Engineer: A histidine on one of the target's helices sits amid the nanobody's contacts. The target is a YezG family immunity protein from Gimesia.

Target sequence: MIEGIEQFYQEVADSIQDAIPEEWVTARMEGVFYRDSILYLGEYTRKADGVARSFTTNEQGRSAFKGIRELFGNAEQSLWGRAIFELNAEGKFDMKLDYDDCDEDGYAIYDEERESKEIEERHRRLTR

Starting nanobody: EVQLVESGGGLVQAGGSLRLSCVASGISIAGSEMAWYRQPPGNERDWVATITERVTVYADSVKGRFTVSRDNAKNTLYLQMNSLEPEDTATYYCWDLFRDIWGQGTLVTVSS

Predicted complex (target, then binder):
């Protein structure tokens, strides 16, 4: 376990709870670290009907998510360009790291086919 | 105030074309993931198309017939709809995914 990472995990989790405007069952926050920008996407399942909805990430969550990646770099761990922080309403979380389609410095590489697939899948989830 | 406003809807015969506009104010849509959704009468909203800085992606039901585009100088999102079918009848909404802001919608009616 990387020293200090638990505080950032807690900050991401707190930020998600603060950002969601209704009762929910599961939530996720995705970060994609390109060389020139970072994409943050929030999504949750609504408790009332299980329908997926987006949420706007807040500054605390974005800063903590970025801090997690910085700790990996400082600890000489392999850097990932993409990750998903998953959280349930009971506060249990998991962070899935994705090292695929990254350059030698760990930044995500633009891949139009991958991006198009991910967008299509996301909007299919959000349509309900 | 921040808002998205759709226009260009109306009544059109099957096989016809319409161009919808979504004008943003109070925010810039440049760099945002912007989408078109539609809500047929009595049904849920369905995804139509999405545009980012890099790609455009379409629902299977509209591929080849609809084209999404963006003019950042005019802060406007467009949906060009060709070969319209009665099943395309719906209220069309634009959506800024990053800010979770929806327009109020524009009605498209396609007559057989």
């Amino acid at each position: 376990m990387i020293e200090g990472i638990e505080q950032f995990y807690q900050e991401v989790a707190d930020s998600i709870q603060d950002a969601i405007p209704e009762e929910w069952v599961t939530a996720r926050m995705e970060g994609v670290f390109y060389r020139d920008s970072i994409l943050y996407l929030g999504e949750y399942t609504r408790k009332a009907d299980g329908v997926a909805r987006s949420f706007t990430t807040n500054e605390q969550g974005r800063s903590a998510f970025k801090g997690i990646r910085e700790l990996f770099g400082n600890a000489e761990q392999s850097l990932w360009g993409r990750a998903i922080f998953e959280l349930n309403a009971e506060g249990k979380f998991d962070m899935k790291l994705d090292y695929d389609d990254c350059d030698e410095d760990g930044y995500a590489i633009y891949d139009e086919e991958r991006e198009s697939k991910e967008i299509e899948e996301r909007h299919r989830r959000l349509t309900r | 105030e921040v808002q998205l406003v759709e226009s260009g809807g109306g009544l059109v015969q099957a096989g016809g074309s319409l161009r919808l506009s979504c004008v943003a104010s109070g925010i810039s849509i440049a760099g945002s993931e912007m989408a078109w959704y539609r809500q047929p009468p009595g049904n849920e909203r369905d995804w139509v198309a999405t545009i980012t800085e890099r790609v455009t992606v379409y629902a299977d039901s509209v591929k080849g017939r609809f084209t999404v585009s963006r003019d950042n100088a005019k802060n406007t999102l467009y949906l060009q709809m060709n070969s319209l079918e009665p099943e395309d009848t719906a209220t069309y909404y634009c959506w800024d995914l990053f800010r979770d802001i929806w327009g109020q919608g524009t009605l498209v009616t396609v007559s057989s």

What surrounds that histidine?

Analyst: Numbering each chain sequentially, it is H123, and binder E33, Y37, W47, T50 and W95 all meet it. CDR2 lies along target E112 to I119, while CDR3 reaches strand residues L39, L41 and S54. Every structure here, and every gain, loss or tie, is a computed estimate rather than a measurement.

Engineer: Each round edits the parent, the best design so far. The first combines T50F and W95Q. CDR2's T50 touches target I119 and hydrogen-bonds to H123, while CDR3's W95 rests against S54, H123 and L126.

Analyst: The pair ranks far worse, and the model cannot place the binder reliably. Phenylalanine may crowd H123, or glutamine may leave too little nonpolar surface, but the effects can't be separated.

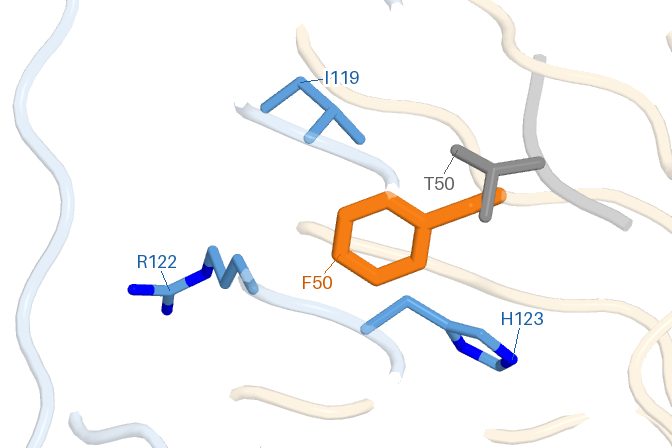
T50F near target I119, R122 and H123, with the old side chain gray, the new one orange and target residues blue. These views use one predicted model apiece and draw its polar contacts as dashes; the text goes by what most predictions agree on, which may be fewer bonds.

Engineer: What about A35L in CDR1? The alanine just grazes target H123.

Analyst: It ranks worse. Leucine presses against H123, but binder E33 loses its hydrogen bond there, and Y37 and T50 lose their packing. The larger side chain probably disturbs its neighbors' fit.

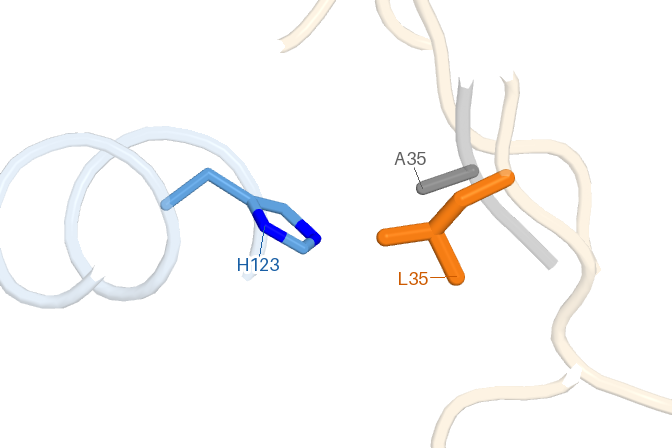
A35L beside target H123.

Engineer: Next come E33D and R99I. CDR1's E33 salt-bridges target R122 and hydrogen-bonds to H123, while CDR3's R99 brushes T56.

Analyst: Binding is far less likely, by the model, and no dependable complex emerges. Aspartate may be too short to serve both partners, though R99I could also be responsible.

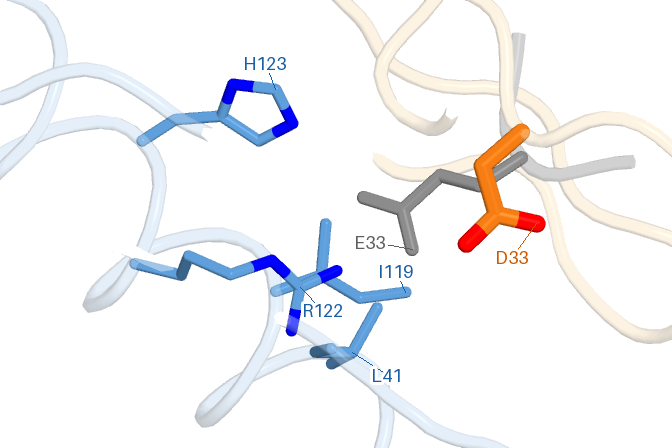
E33D with target L41, I119, R122 and H123.

Engineer: And R54N in CDR2? The arginine lies against target Y110 and forms a salt bridge with E115.

Analyst: That ranks far worse. Asparagine still touches Y110, but it is short and neutral, and the lost salt bridge is the likely cost.

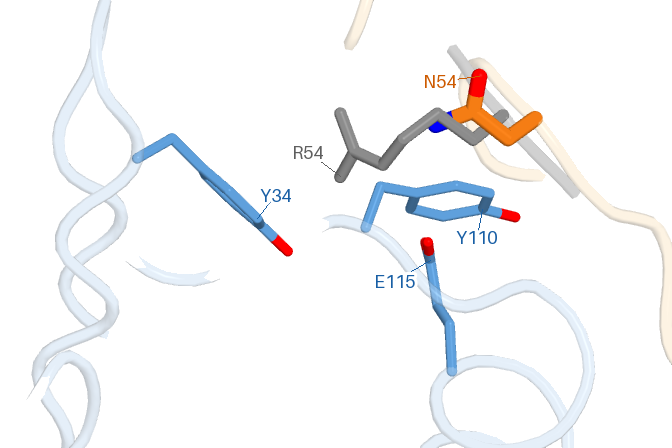
R54N with target Y34, Y110 and E115.

Engineer: F98N alters CDR3, where the ring contacts target L39 and L41 and the backbone hydrogen-bonds to T56.

Analyst: The ranking is about level, so the parent stays. Asparagine only skims L39 and T56. That hydrophobic contact apparently matters less than it looks.

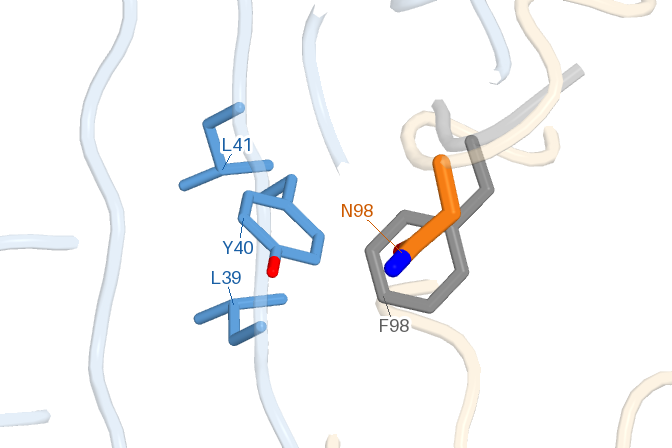
F98N with target L39, Y40 and L41.

Engineer: How does R54K fare, with lysine replacing the arginine that meets target Y110 and E115?

Analyst: It ranks worse. Lysine pairs with target D36 instead, and binder T52 and V55 lose E115, despite new contacts elsewhere with target T127 and S54. Charge alone seems insufficient, and arginine's reach and flat, branched tip may hold CDR2 in place.

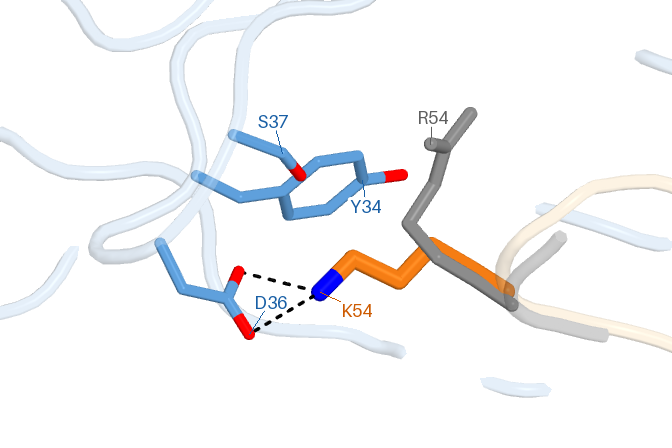
R54K with target Y34, D36 and S37, the old binder overlaid on the new pose.

Engineer: Now A35S, at the alanine lightly touching target H123.

Analyst: By the model, this one is more likely to bind, and it becomes the parent. Serine hydrogen-bonds to H123, plausibly offering the histidine a polar partner with little added bulk.

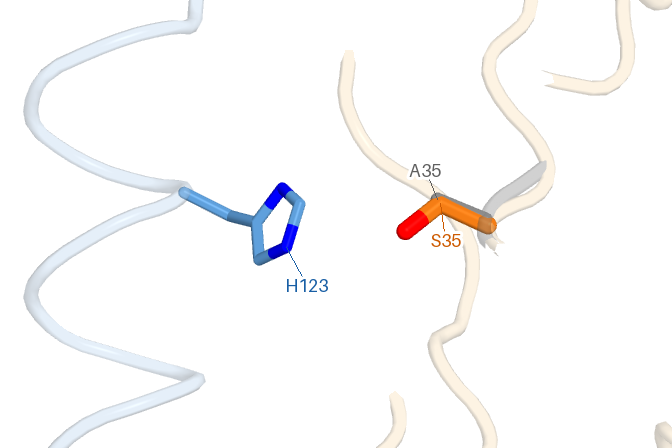
A35S beside target H123.

Engineer: What does R99H do? The arginine makes only glancing contact with target T56.

Analyst: The rank hardly moves, and the edit is left behind. Histidine is similarly peripheral. The framework gains contacts with target R124, T127 and R128, while binder F98 loses its backbone bond to T56, perhaps an even trade.

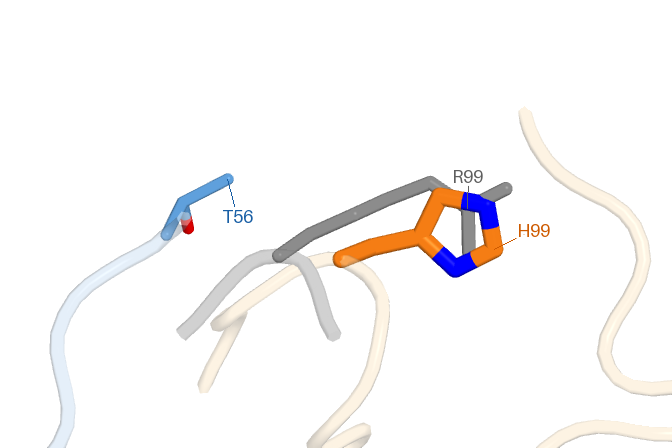
R99H beside target T56.

Engineer: R54F puts an aromatic ring where arginine contacts target Y110 and bridges to E115.

Analyst: The design ranks far worse. Phenylalanine keeps Y110 but cannot form the salt bridge, and binder T52 and V55 also lose E115. Every replacement tried here gives up that bridge, which suggests it anchors the loop.

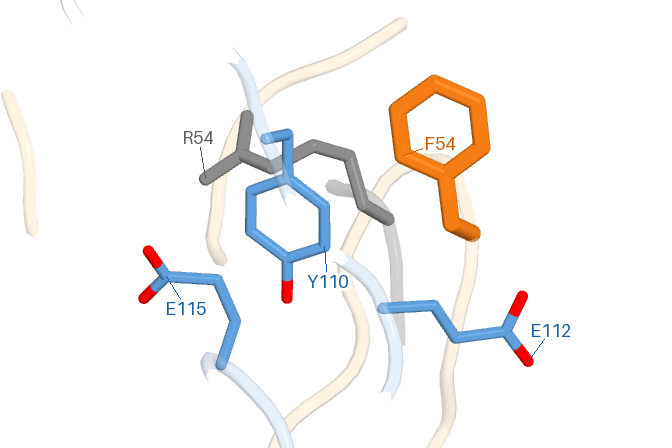
R54F with target Y110, E112 and E115.

Engineer: Then V57K in CDR2, where valine sits against target S116 and I119.

Analyst: The model makes binding much less likely. Lysine retains only S116, binder R54 turns toward target Y34 and D36, and S35 loses its bond to H123. A long, charged side chain probably suits the nonpolar I119 poorly, shifting the binder.

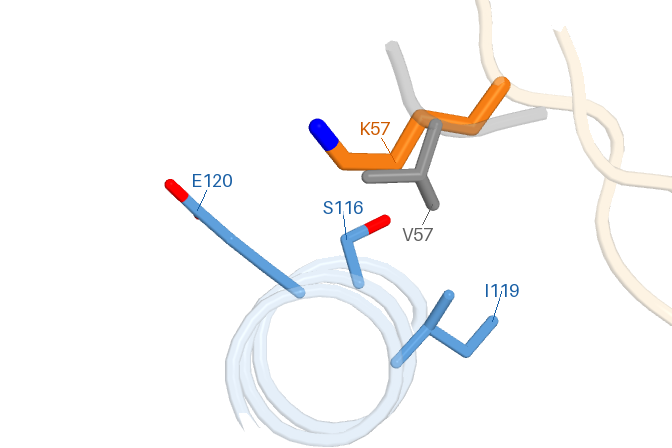
V57K with target S116, I119 and E120.

Engineer: What about E33K with F98H? The glutamate engages target R122 and H123, and the phenylalanine covers L39 and L41.

Analyst: Together they rank far worse, with no trustworthy binding geometry. Lysine facing R122 would replace attraction with repulsion. Since position 98 tolerated asparagine, E33K is the likelier cause, though it isn't isolated.

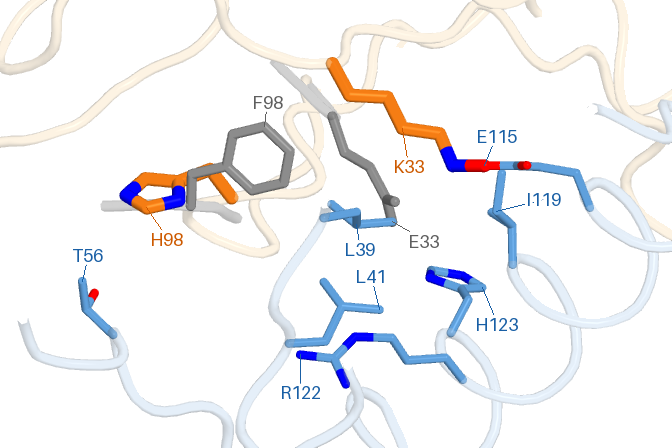
F98H and E33K with target L39, L41, T56, E115, I119, R122 and H123.

Engineer: L97I and D100N both lie in CDR3. In this parent, the leucine contacts target L41 and R122, and the aspartate hydrogen-bonds to S54.

Analyst: The combination ranks better, and both edits carry forward. Isoleucine only brushes target S54, R122, H123 and L126, and asparagine brushes S54 and T56. Binder V57 gains target E120 and D60 gains a salt bridge to R124, while F98 loses its backbone bond to T56. The edited residues' own contacts don't explain the gain, and neither can be credited alone.

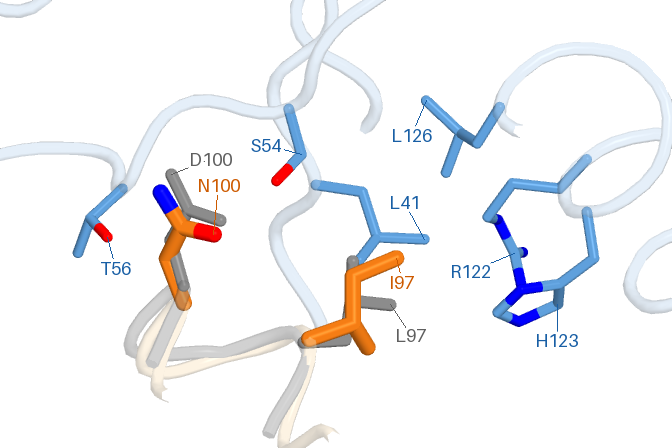
L97I and D100N with target L41, S54, T56, R122, H123 and L126.

Engineer: Next is S35F. The serine now makes only light contact with target H123.

Analyst: It ranks far worse, leaving the binder's placement uncertain. Alongside the leucine result, this suggests there is room only for a small side chain.

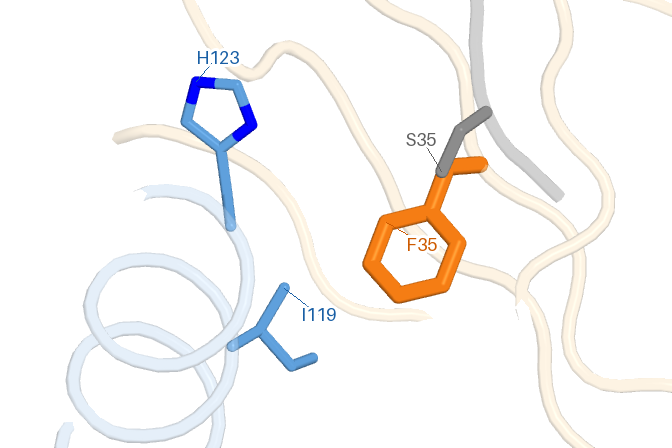
S35F with target I119 and H123.

Engineer: How about V57K on the current parent, where valine meets target S116, I119 and E120?

Analyst: Again it ranks far worse. Lysine keeps only S116 and forms no salt bridge with nearby E120. Binder R54 swings toward target D36, and W47 loses E120 and H123. The repeat supports a need for compact, nonpolar packing here.

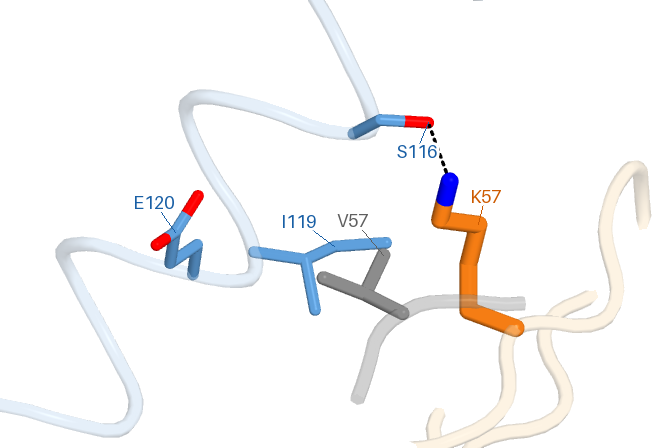
V57K with target S116, I119 and E120.

Engineer: And W95F, replacing the tryptophan against target S54, H123 and L126?

Analyst: Binding becomes more likely, by the model, so this is the new parent. Phenylalanine itself just grazes target S54. However, binder I97 settles against R122, and the backbones of R45 and R99 hydrogen-bond to target R128 and T56. The smaller ring may let surrounding residues seat better.

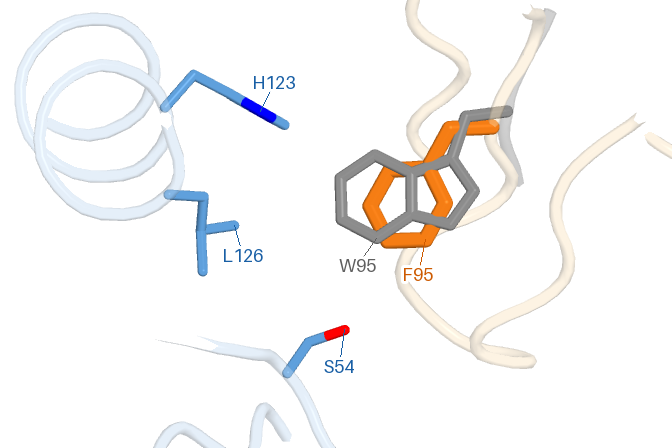
W95F with target S54, H123 and L126.

Engineer: What of T50L with F98L? The threonine touches target I119 and H123, and the phenylalanine touches L39 and L41.

Analyst: They rank far worse, and the model finds no convincing arrangement. Both larger residues tried at position 50 end this way, hinting at crowding near H123, but each came with another edit.

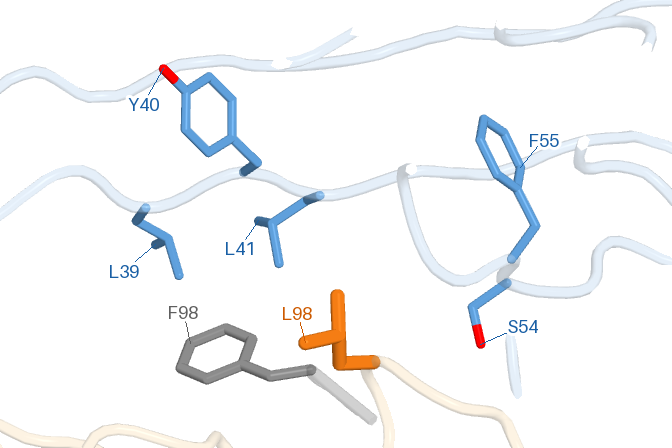
F98L with target L39, Y40, L41, S54 and F55.

Engineer: Which design is best overall?

Analyst: The one carrying A35S, W95F, L97I and D100N. It ranks far better than the start, with a confidently predicted interface.

Final sequence: EVQLVESGGGLVQAGGSLRLSCVASGISIAGSEMSWYRQPPGNERDWVATITERVTVYADSVKGRFTVSRDNAKNTLYLQMNSLEPEDTATYYCFDIFRNIWGQGTLVTVSS

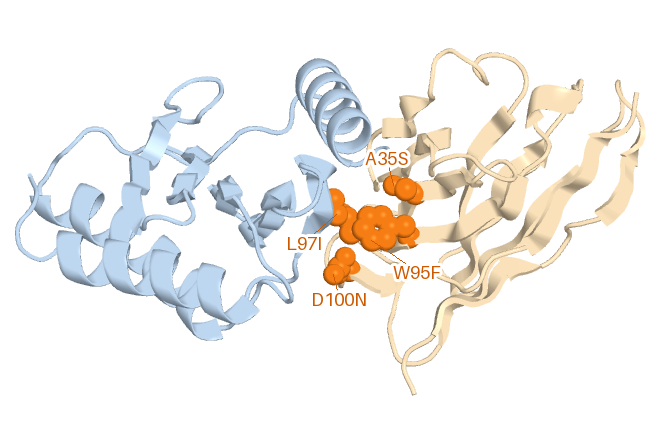
The final complex, with the target pale blue, the binder pale orange and side chains that differ from the start as orange spheres.

Engineer: So what does this target want from a binder?

Analyst: The predictions favor surrounding target H123 without crowding it. Binder E33, S35 and Y37 supply hydrogen bonds, W47 and T50 supply packing, and E33 also pairs with target R122. CDR2 does best with arginine at 54, bridging to target E115 alongside T52's hydrogen bond, and valine at 57 against I119. Framework residues 44 to 47 hold the target's tail at T127 and R128.

CDR3 is more accommodating. Phenylalanine beats tryptophan at 95, I97 and N100 are favored as a pair, and positions 98 and 99 each tolerate a polar replacement.

The predictions argue against bulk at binder position 35, lysine at 57, and asparagine, lysine or phenylalanine at 54. Shortening E33, reversing its charge or enlarging T50 also looks risky, though that evidence comes only from paired edits.